Nanobody mutations against a Mesorhizobium Rap1a/Tai family immunity protein

Target, a Rap1a/Tai family immunity protein from an unclassified Mesorhizobium: MQIHAWRKSICLALMLSATPANSQNIVAFITGNDLNDFCMQSPIQVFGYLEGLVDGEVFEPQHYCLPEGVQIRQLKEVTCRFLQDHPESRQQPAPSLVRMSFRAAWPCP

Starting nanobody (both chains are numbered sequentially): QVQLVESGGGLVQVGGSLRLSCVVSGSTFSDKYIGWYRQAPGKRREMVADINPYNITVYAGSVKGRFTISRDNAKKTSYLQMNNVKPEDTGVYYCRLYDDDSYWGQGTQVTVSS

Computed backbone of the complex, before any changes:
């Protein structure tokens, strides 16, 4: 919402004002349902998604502790099994489900 | 100062139930991950259960189906309901608040006796 305007009998109001959008809203592009569909129908997309997610968390506080030598296929198997086992949570953002699956498999000491 | 205080530990018979509580003060709560860990004598501290802000829960395989983690954001409290306890559940139970740093409670002893 950029320009506020209103109309009077002798003046023109051209726009409505609105409250500013919440500038800190977080957009999650896919849910657990979407990622579960990739697990079943397009596993290559899961590899790319997980690589991007893990790399994007490199500078975040550590929420899970991947072992040295872990393979991306292991991350995919953990993720997809968790999604299959938690259908009641799949409407949540995919990153939240993936993080929980890794915390369960590889908790930090 | 962030503080975590566990309570509800004690002696419980095999097959019995016990409910642990972890009260958090000095921090926001509803946006945090909360974990329960335990340490048996001579063993490493291990994750027992974890819950995130979306109420997604995970459990160690050894307790799945027997333990339930929950949270009450209004009371800044997490609960660990321990059902059908076994001797291997004996240990000191800790809660953990995940933030930029991790904060730990002092622990509460659980002893399972036959």

Nothing here is measured; every structure and every effect on binding is a model's prediction.

Mutant 1. With Tyr98→Trp, the binder is predicted to bind the target more avidly. In CDR3, Tyr98 rests against target Arg103; tryptophan keeps that contact and also reaches target His63. The larger ring probably covers more of these side chains, both of which pair well with aromatics. Binder Ile56 picks up target Ser89 too. This mutant becomes the current lead.

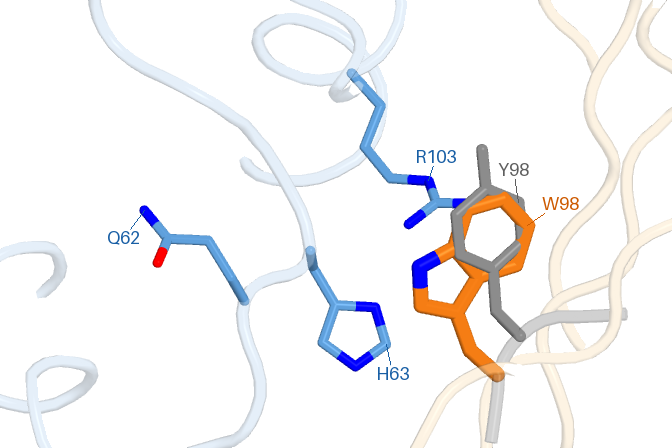
Tyr98→Trp beside target Gln62, His63 and Arg103, with the old side chain gray, the new one orange and target residues blue. In every panel, a dashed line is a polar contact in that particular model; only those that persist from model to model count as bonds in the text.

Mutant 2. Put simply, Thr57→Ser/Val58→Tyr is expected to make the binder stick much less tightly. In the current lead's CDR2, Thr57 only grazes target His86 and Met100, while Val58 sits against target Phe82, Met100 and Ala104. The mutant has no reliable docked structure. Tyrosine may be too bulky for that hydrophobic patch, though the two mutations are not separated here.

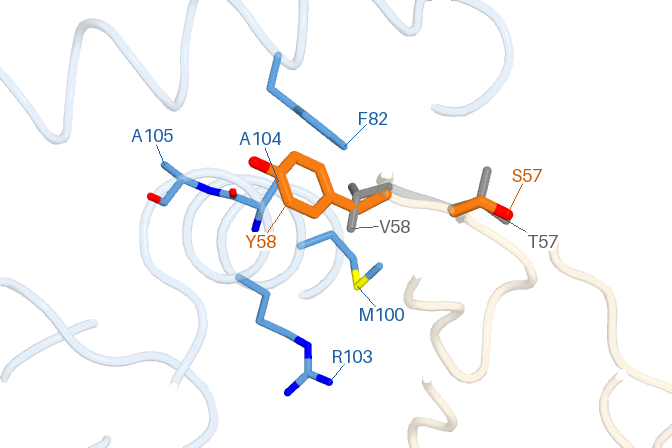
Thr57→Ser/Val58→Tyr overlaid on the lead's pose, near target Phe82, Met100 and Ala104.

Mutant 3. Checked Tyr33→Ile/Asp50→Tyr in silico; it looks like a major downgrade. Tyr33 in CDR1 lies against target His63, Arg99, Met100 and Arg103, and Asp50 in CDR2 touches Met100 and forms a salt bridge with Arg103. With both replaced, no convincing complex emerges. Losing the ring, the charge or both could be responsible.

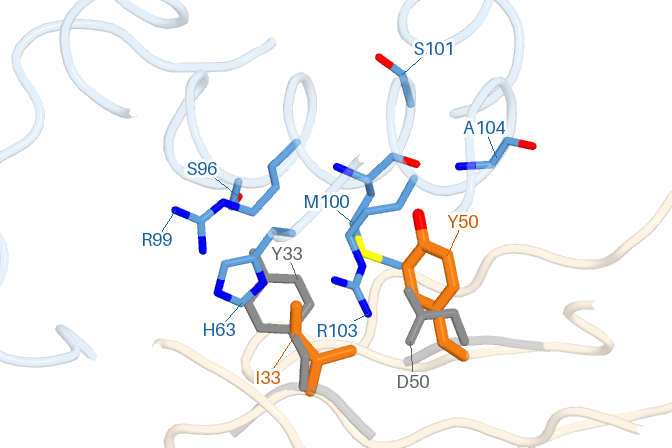
Tyr33→Ile/Asp50→Tyr overlaid on the lead's pose, near target His63, Arg99, Met100 and Arg103.

Mutant 4. Predicted binding, given Asp31→Asn/Asp100→Ser, stays about level. Position 31 in CDR1 trades a glancing contact with target Gln24 for one with Asn22, and position 100 in CDR3 skims target Pro61 either way. Binder Ile56 loses target Ser89. These two acids seem too peripheral to matter much, and the current lead stands.

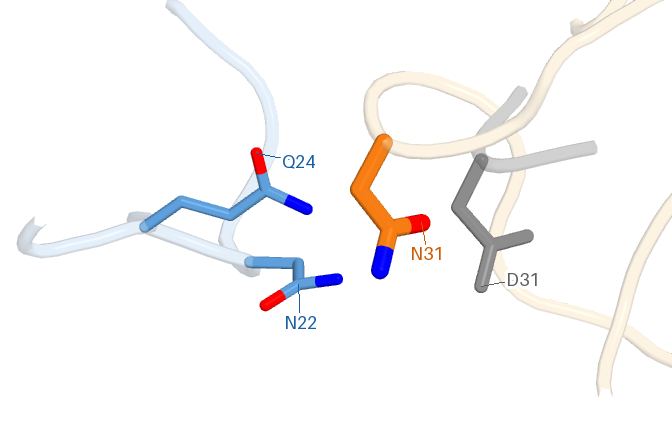
Asp31→Asn beside target Asn22 and Gln24.

Mutant 5. Asp50→Val in CDR2 strongly disfavors binding in the model. This time Asp50 changes alone, and that is enough to leave the binder without a dependable pose. Valine might suit target Met100, but it cannot pair with Arg103, which suggests that the salt bridge anchors the interface.

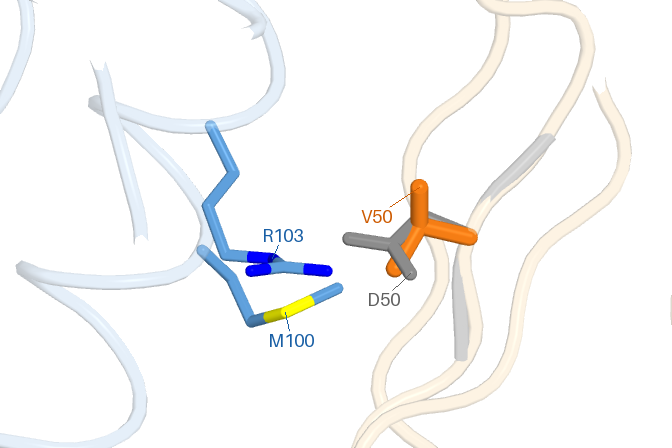
Asp50→Val overlaid on the lead's pose, near target Met100 and Arg103.

Mutant 6. With Ile51→Arg/Tyr54→Met, the binder is expected to bind far less avidly. Both sit in CDR2, where Ile51 hardly meets target Met100 and Tyr54 lies across target Gln92, Pro93 and Ser96. The mutant cannot be placed with confidence. Methionine gives up a flat ring and arginine adds charge at a normally inward-facing position, so either could be the cause.

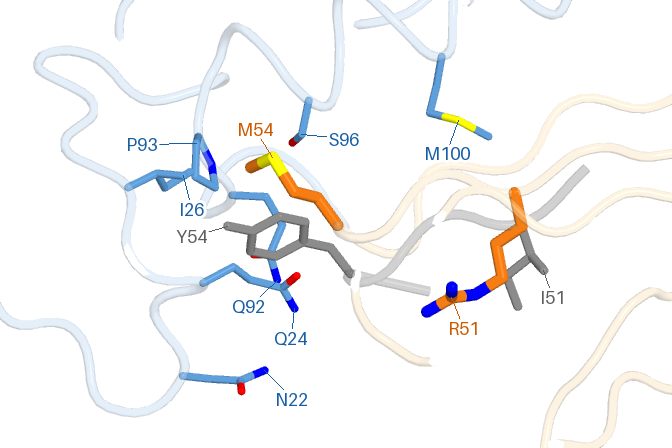
Ile51→Arg/Tyr54→Met overlaid on the lead's pose, near target Gln92, Pro93, Ser96 and Met100.

Mutant 7. In short, Tyr33→Lys makes the modelled binder stick much less tightly. No trustworthy complex forms once the ring against target His63, Arg99, Met100 and Arg103 is gone. Lysine offers less packing surface and would put a positive charge near two target arginines, a likely source of repulsion.

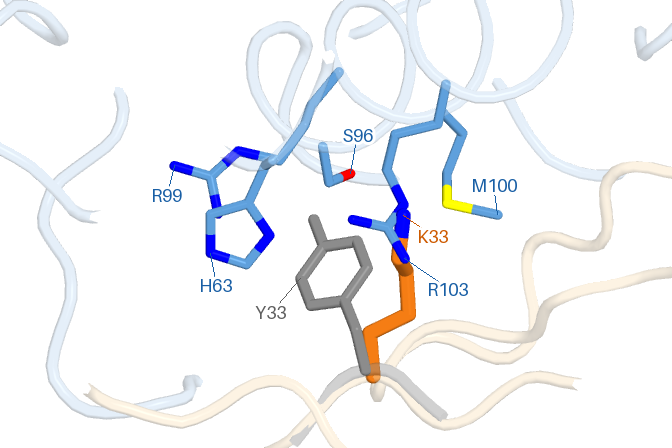
Tyr33→Lys overlaid on the lead's pose, near target His63, Arg99, Met100 and Arg103.

Mutant 8. Checked Asn52→Asp computationally; it looks like an upgrade. This CDR2 residue leans on target Met100 before and after, so the differences lie elsewhere. Three hydrogen bonds appear: binder Tyr33 to target His63, a backbone bond between binder Tyr54 and target Gln92, and binder Arg96 to the backbone of target Pro109. Meanwhile Tyr33, Ile56 and Trp98 lose packing against target Arg99, Ser89 and His63, respectively. A negative charge plausibly suits the helix carrying target Arg99 and Arg103, although no new salt bridge forms. The current lead now holds Trp98 and Asp52.

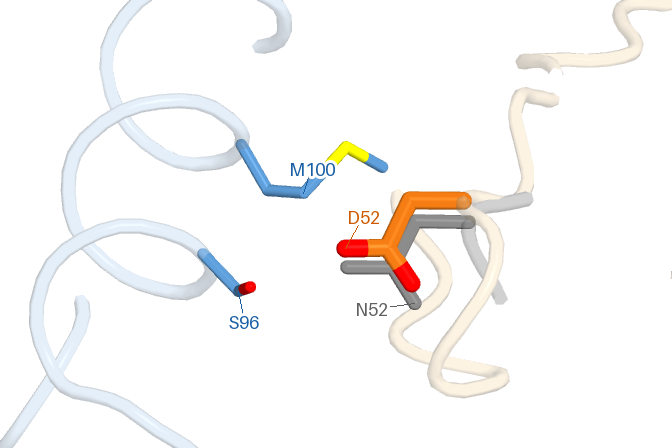
Asn52→Asp beside target Ser96 and Met100.

Mutant 9. Computed binding, given Val58→Ala, drops sharply. Alanine still touches target Met100 and Ala104 but no longer reaches Phe82. Binder Tyr33, Asp50 and Tyr54 lose packing against target Arg103, Met100 and Ser96, respectively. Target Arg103 gains contact with binder Trp98 but also comes close to the like charge of binder Arg96. An underfilled hydrophobic patch seems to unsettle the wider interface.

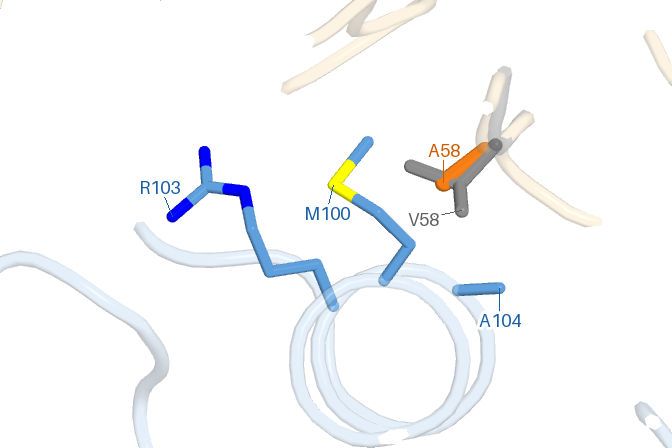
Val58→Ala near target Met100, Arg103 and Ala104, with the old binder overlaid on the new pose.

Mutant 10. Tyr33→Lys, now on the Asp52 background, is predicted to disfavor binding strongly. Here the tyrosine hydrogen-bonds to target His63 and packs against Met100 and Arg103. Lysine again yields no credible pose, so the added acid nearby evidently does not compensate.

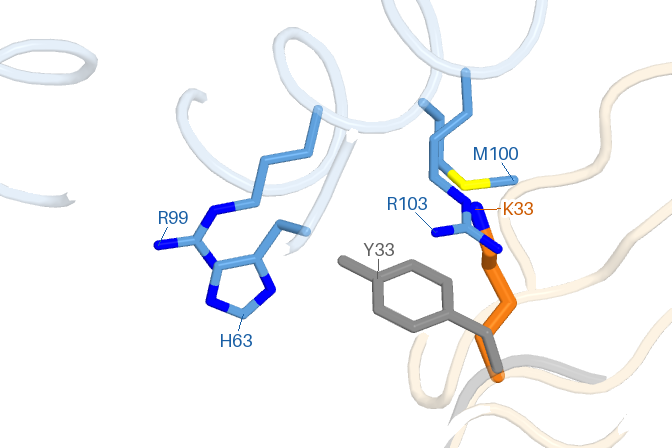
Tyr33→Lys overlaid on the lead's pose, near target His63, Met100 and Arg103.

Mutant 11. With Ile56→Phe, the binder may well bind much less avidly, by the model's estimate. Ile56 in CDR2 nestles among target Phe82, Gln92, Ser96, Leu97 and Met100, and the mutant finds no reliable docking arrangement. Phenylalanine is also hydrophobic, so the likelier problem is a rigid ring too large for this pocket.

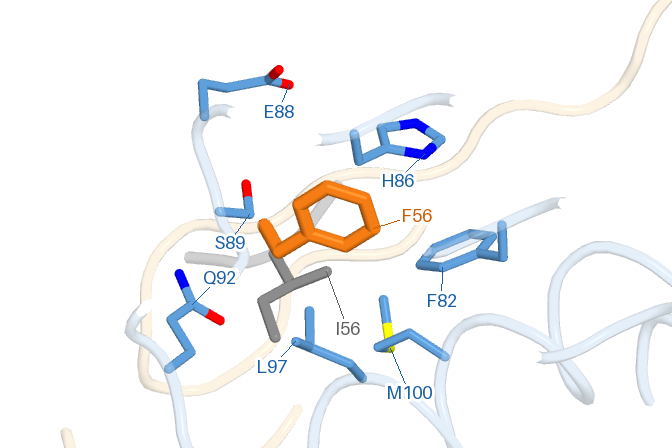
Ile56→Phe among target Phe82, Ser89, Gln92, Leu97 and Met100.

Mutant 12. Put plainly, Ile51→Asp should make the binder stick far less tightly, according to the prediction. No dependable complex remains, which the faint contact between Ile51 and target Met100 does not explain. This side chain usually points into the nanobody core, so a charge here, as in mutant 6, may disturb the support for CDR2.

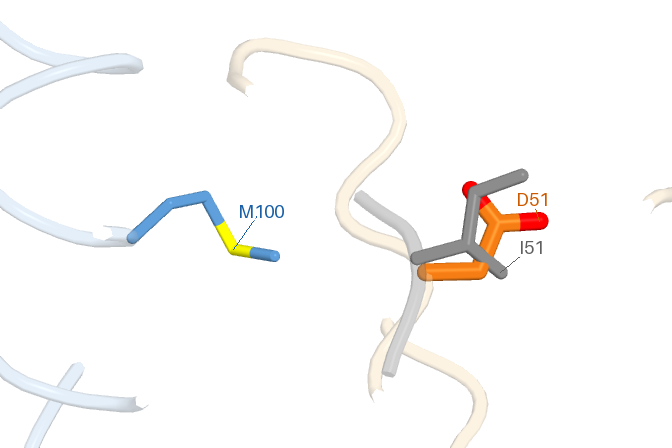
Ile51→Asp overlaid on the lead's pose, near target Met100.

Mutant 13. Checked Ile56→Val/Asp99→Gly in silico; it looks like an upgrade. Valine keeps target Phe82, Gln92, Leu97 and Met100, exchanging Ser96 for Ser89, and binder Asp52 gains a hydrogen bond to target Ser96. In CDR3, Asp99 has no persistent target contact, whereas glycine brushes target Pro61 and Gln62. The smaller valine may let CDR2 settle, or glycine may relax CDR3; neither is tested alone. Both join Trp98 and Asp52 in the current lead.

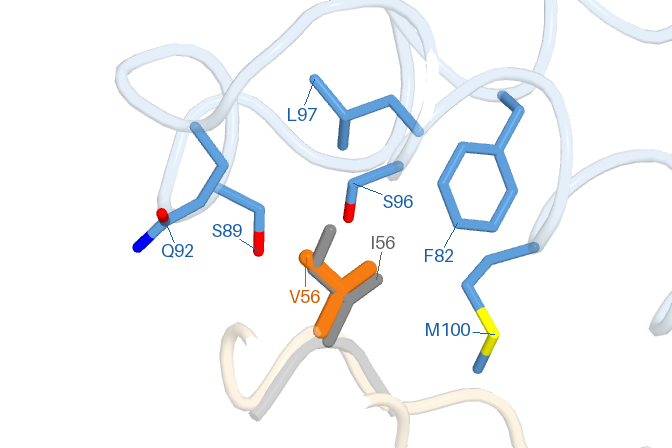
Ile56→Val among target Phe82, Ser89, Gln92, Ser96, Leu97 and Met100.

Mutant 14. Modelled binding, given Thr57→Ala, is essentially unchanged. Threonine only skims target Phe82, His86 and Met100, and alanine keeps a light touch on His86, while binder Val56 loses target Ser89. This side chain appears to contribute little, which points toward Tyr58 as the trouble in mutant 2. The current lead keeps Thr57.

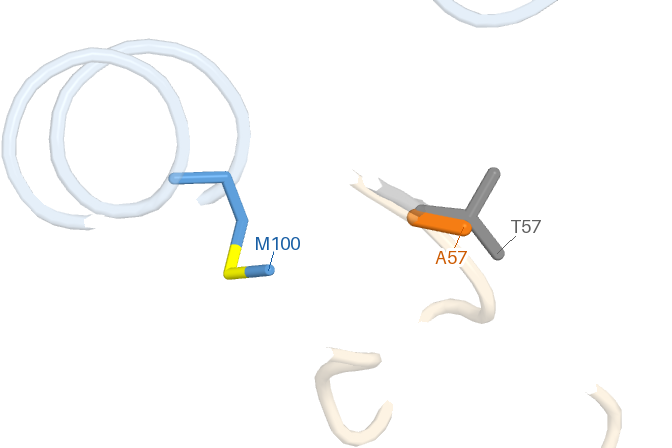
Thr57→Ala beside target Met100.

Mutant 15. Tyr54→Ile in CDR2 heavily disfavors predicted binding. Isoleucine retains target Pro93 and Ser96 but loses both the packing and the backbone hydrogen bond with Gln92. Binder Val56 slips off target Phe82 and Ser89, and binder Met47 off target Pro107. A new hydrogen bond from binder Lys64 to target His86 does not make up for this. The flat ring probably helps seat the whole loop.

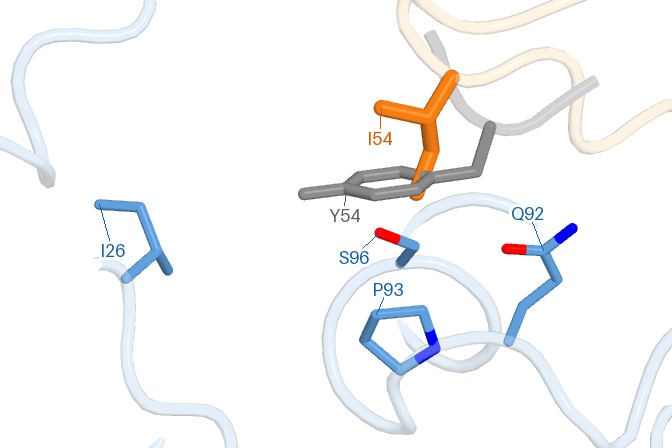
Tyr54→Ile near target Gln92, Pro93 and Ser96.

Mutant 16. With Asp52→Lys, the binder is expected to bind far less avidly. Aspartate hydrogen-bonds to target Ser96 and rests on Met100; with lysine, the model cannot settle on a complex. Aspartate outperforms asparagine here and lysine trails both, consistent with a preference for a short, negative side chain near the target's arginines.

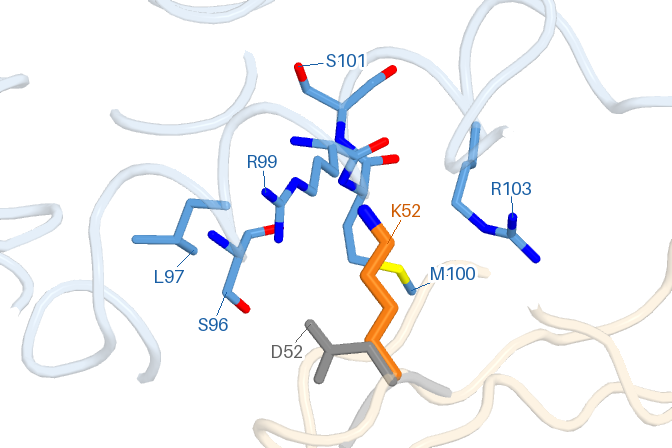
Asp52→Lys overlaid on the lead's pose, near target Ser96, Arg99, Met100 and Arg103.

Mutant 17. Simply put, Arg96→Ala is predicted to loosen the binder's grip greatly. Arg96 in CDR3 hydrogen-bonds to the backbone of target Cys108 and Pro109, while alanine makes no lasting contact. The pose shifts: binder Tyr37 engages target Arg103 and Pro107, and binder Met47 moves from target Pro107 to Ala104. Binder Tyr33 loses target Met100, and the backbone bond between binder Tyr54 and target Gln92 breaks. The arginine likely fixes the binder's orientation by holding the target's C-terminus.

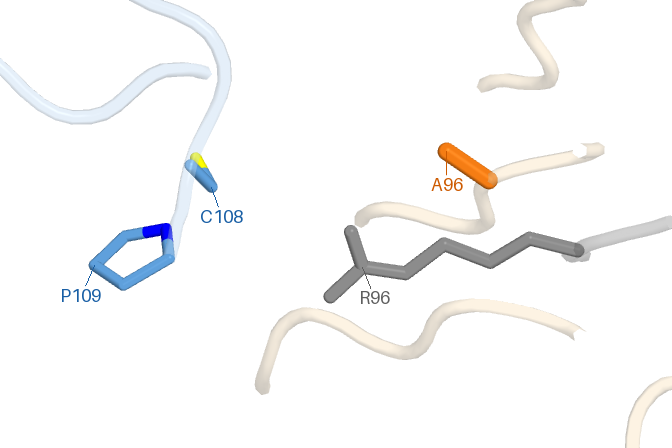
Arg96→Ala near target Cys108 and Pro109.

Mutant 18. Checked Val58→Leu computationally; it looks like a downgrade. Leucine keeps target Met100 and Ala104 and adds Arg103, but loses Phe82, while binder Met47 loses target Pro107. The cost is smaller than with alanine, yet both give up Phe82, suggesting that valine's shape matters as well as its hydrophobicity.

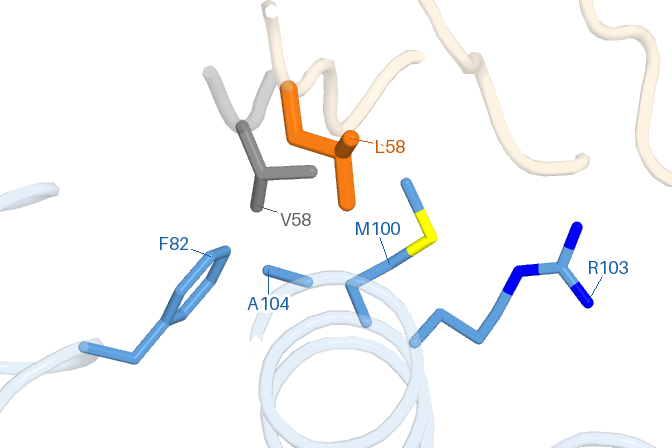
Val58→Leu near target Phe82, Met100, Arg103 and Ala104.

The best design overall is mutant 13, which carries Asn52→Asp/Ile56→Val/Tyr98→Trp/Asp99→Gly. It is predicted to bind far better than the starting nanobody, and its modelled interface is confident.

Final sequence: QVQLVESGGGLVQVGGSLRLSCVVSGSTFSDKYIGWYRQAPGKRREMVADIDPYNVTVYAGSVKGRFTISRDNAKKTSYLQMNNVKPEDTGVYYCRLWGDDSYWGQGTQVTVSS

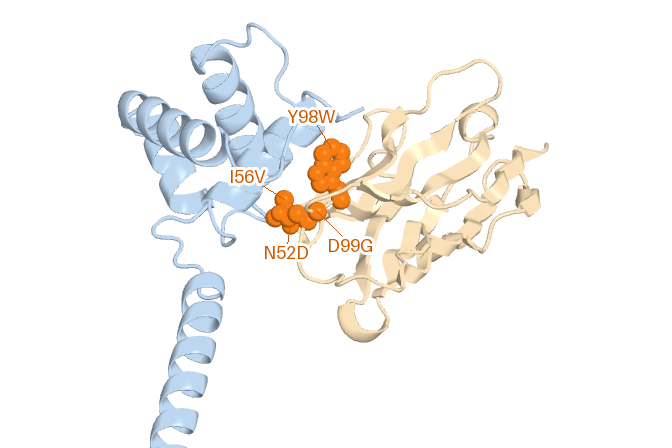
The final complex, with the target pale blue, the binder pale orange and the side chains that differ from the start as orange spheres.

The predictions favor a binder that surrounds target Met100 and Arg103. That calls for tyrosine at binder position 33, packing on both and hydrogen-bonding to target His63, and aspartate at 50 for the salt bridge to Arg103. A second aspartate at 52 bonds to target Ser96. The hydrophobic patch around target Phe82 prefers compact, branched side chains: valine or isoleucine at 56, and valine at 58.

At the edges, the predictions favor tyrosine at binder position 54 against target Gln92 and Pro93, and arginine at 96 for the target's C-terminal backbone, with framework Met47 resting on nearby target Pro107. Tryptophan is preferred at 98; in the final model it bonds to the backbone of target Gln62 and packs against Cys65 and Cys108. Binder positions 31, 57 and 100 tolerate the mutations tried.

The changes to avoid, on these predictions, are lysine at binder position 33 or 52, loss of the acid at 50 or the arginine at 96, a charge at 51, an aliphatic replacement at 54, a bulky ring at 56, and a smaller or larger side chain at 58.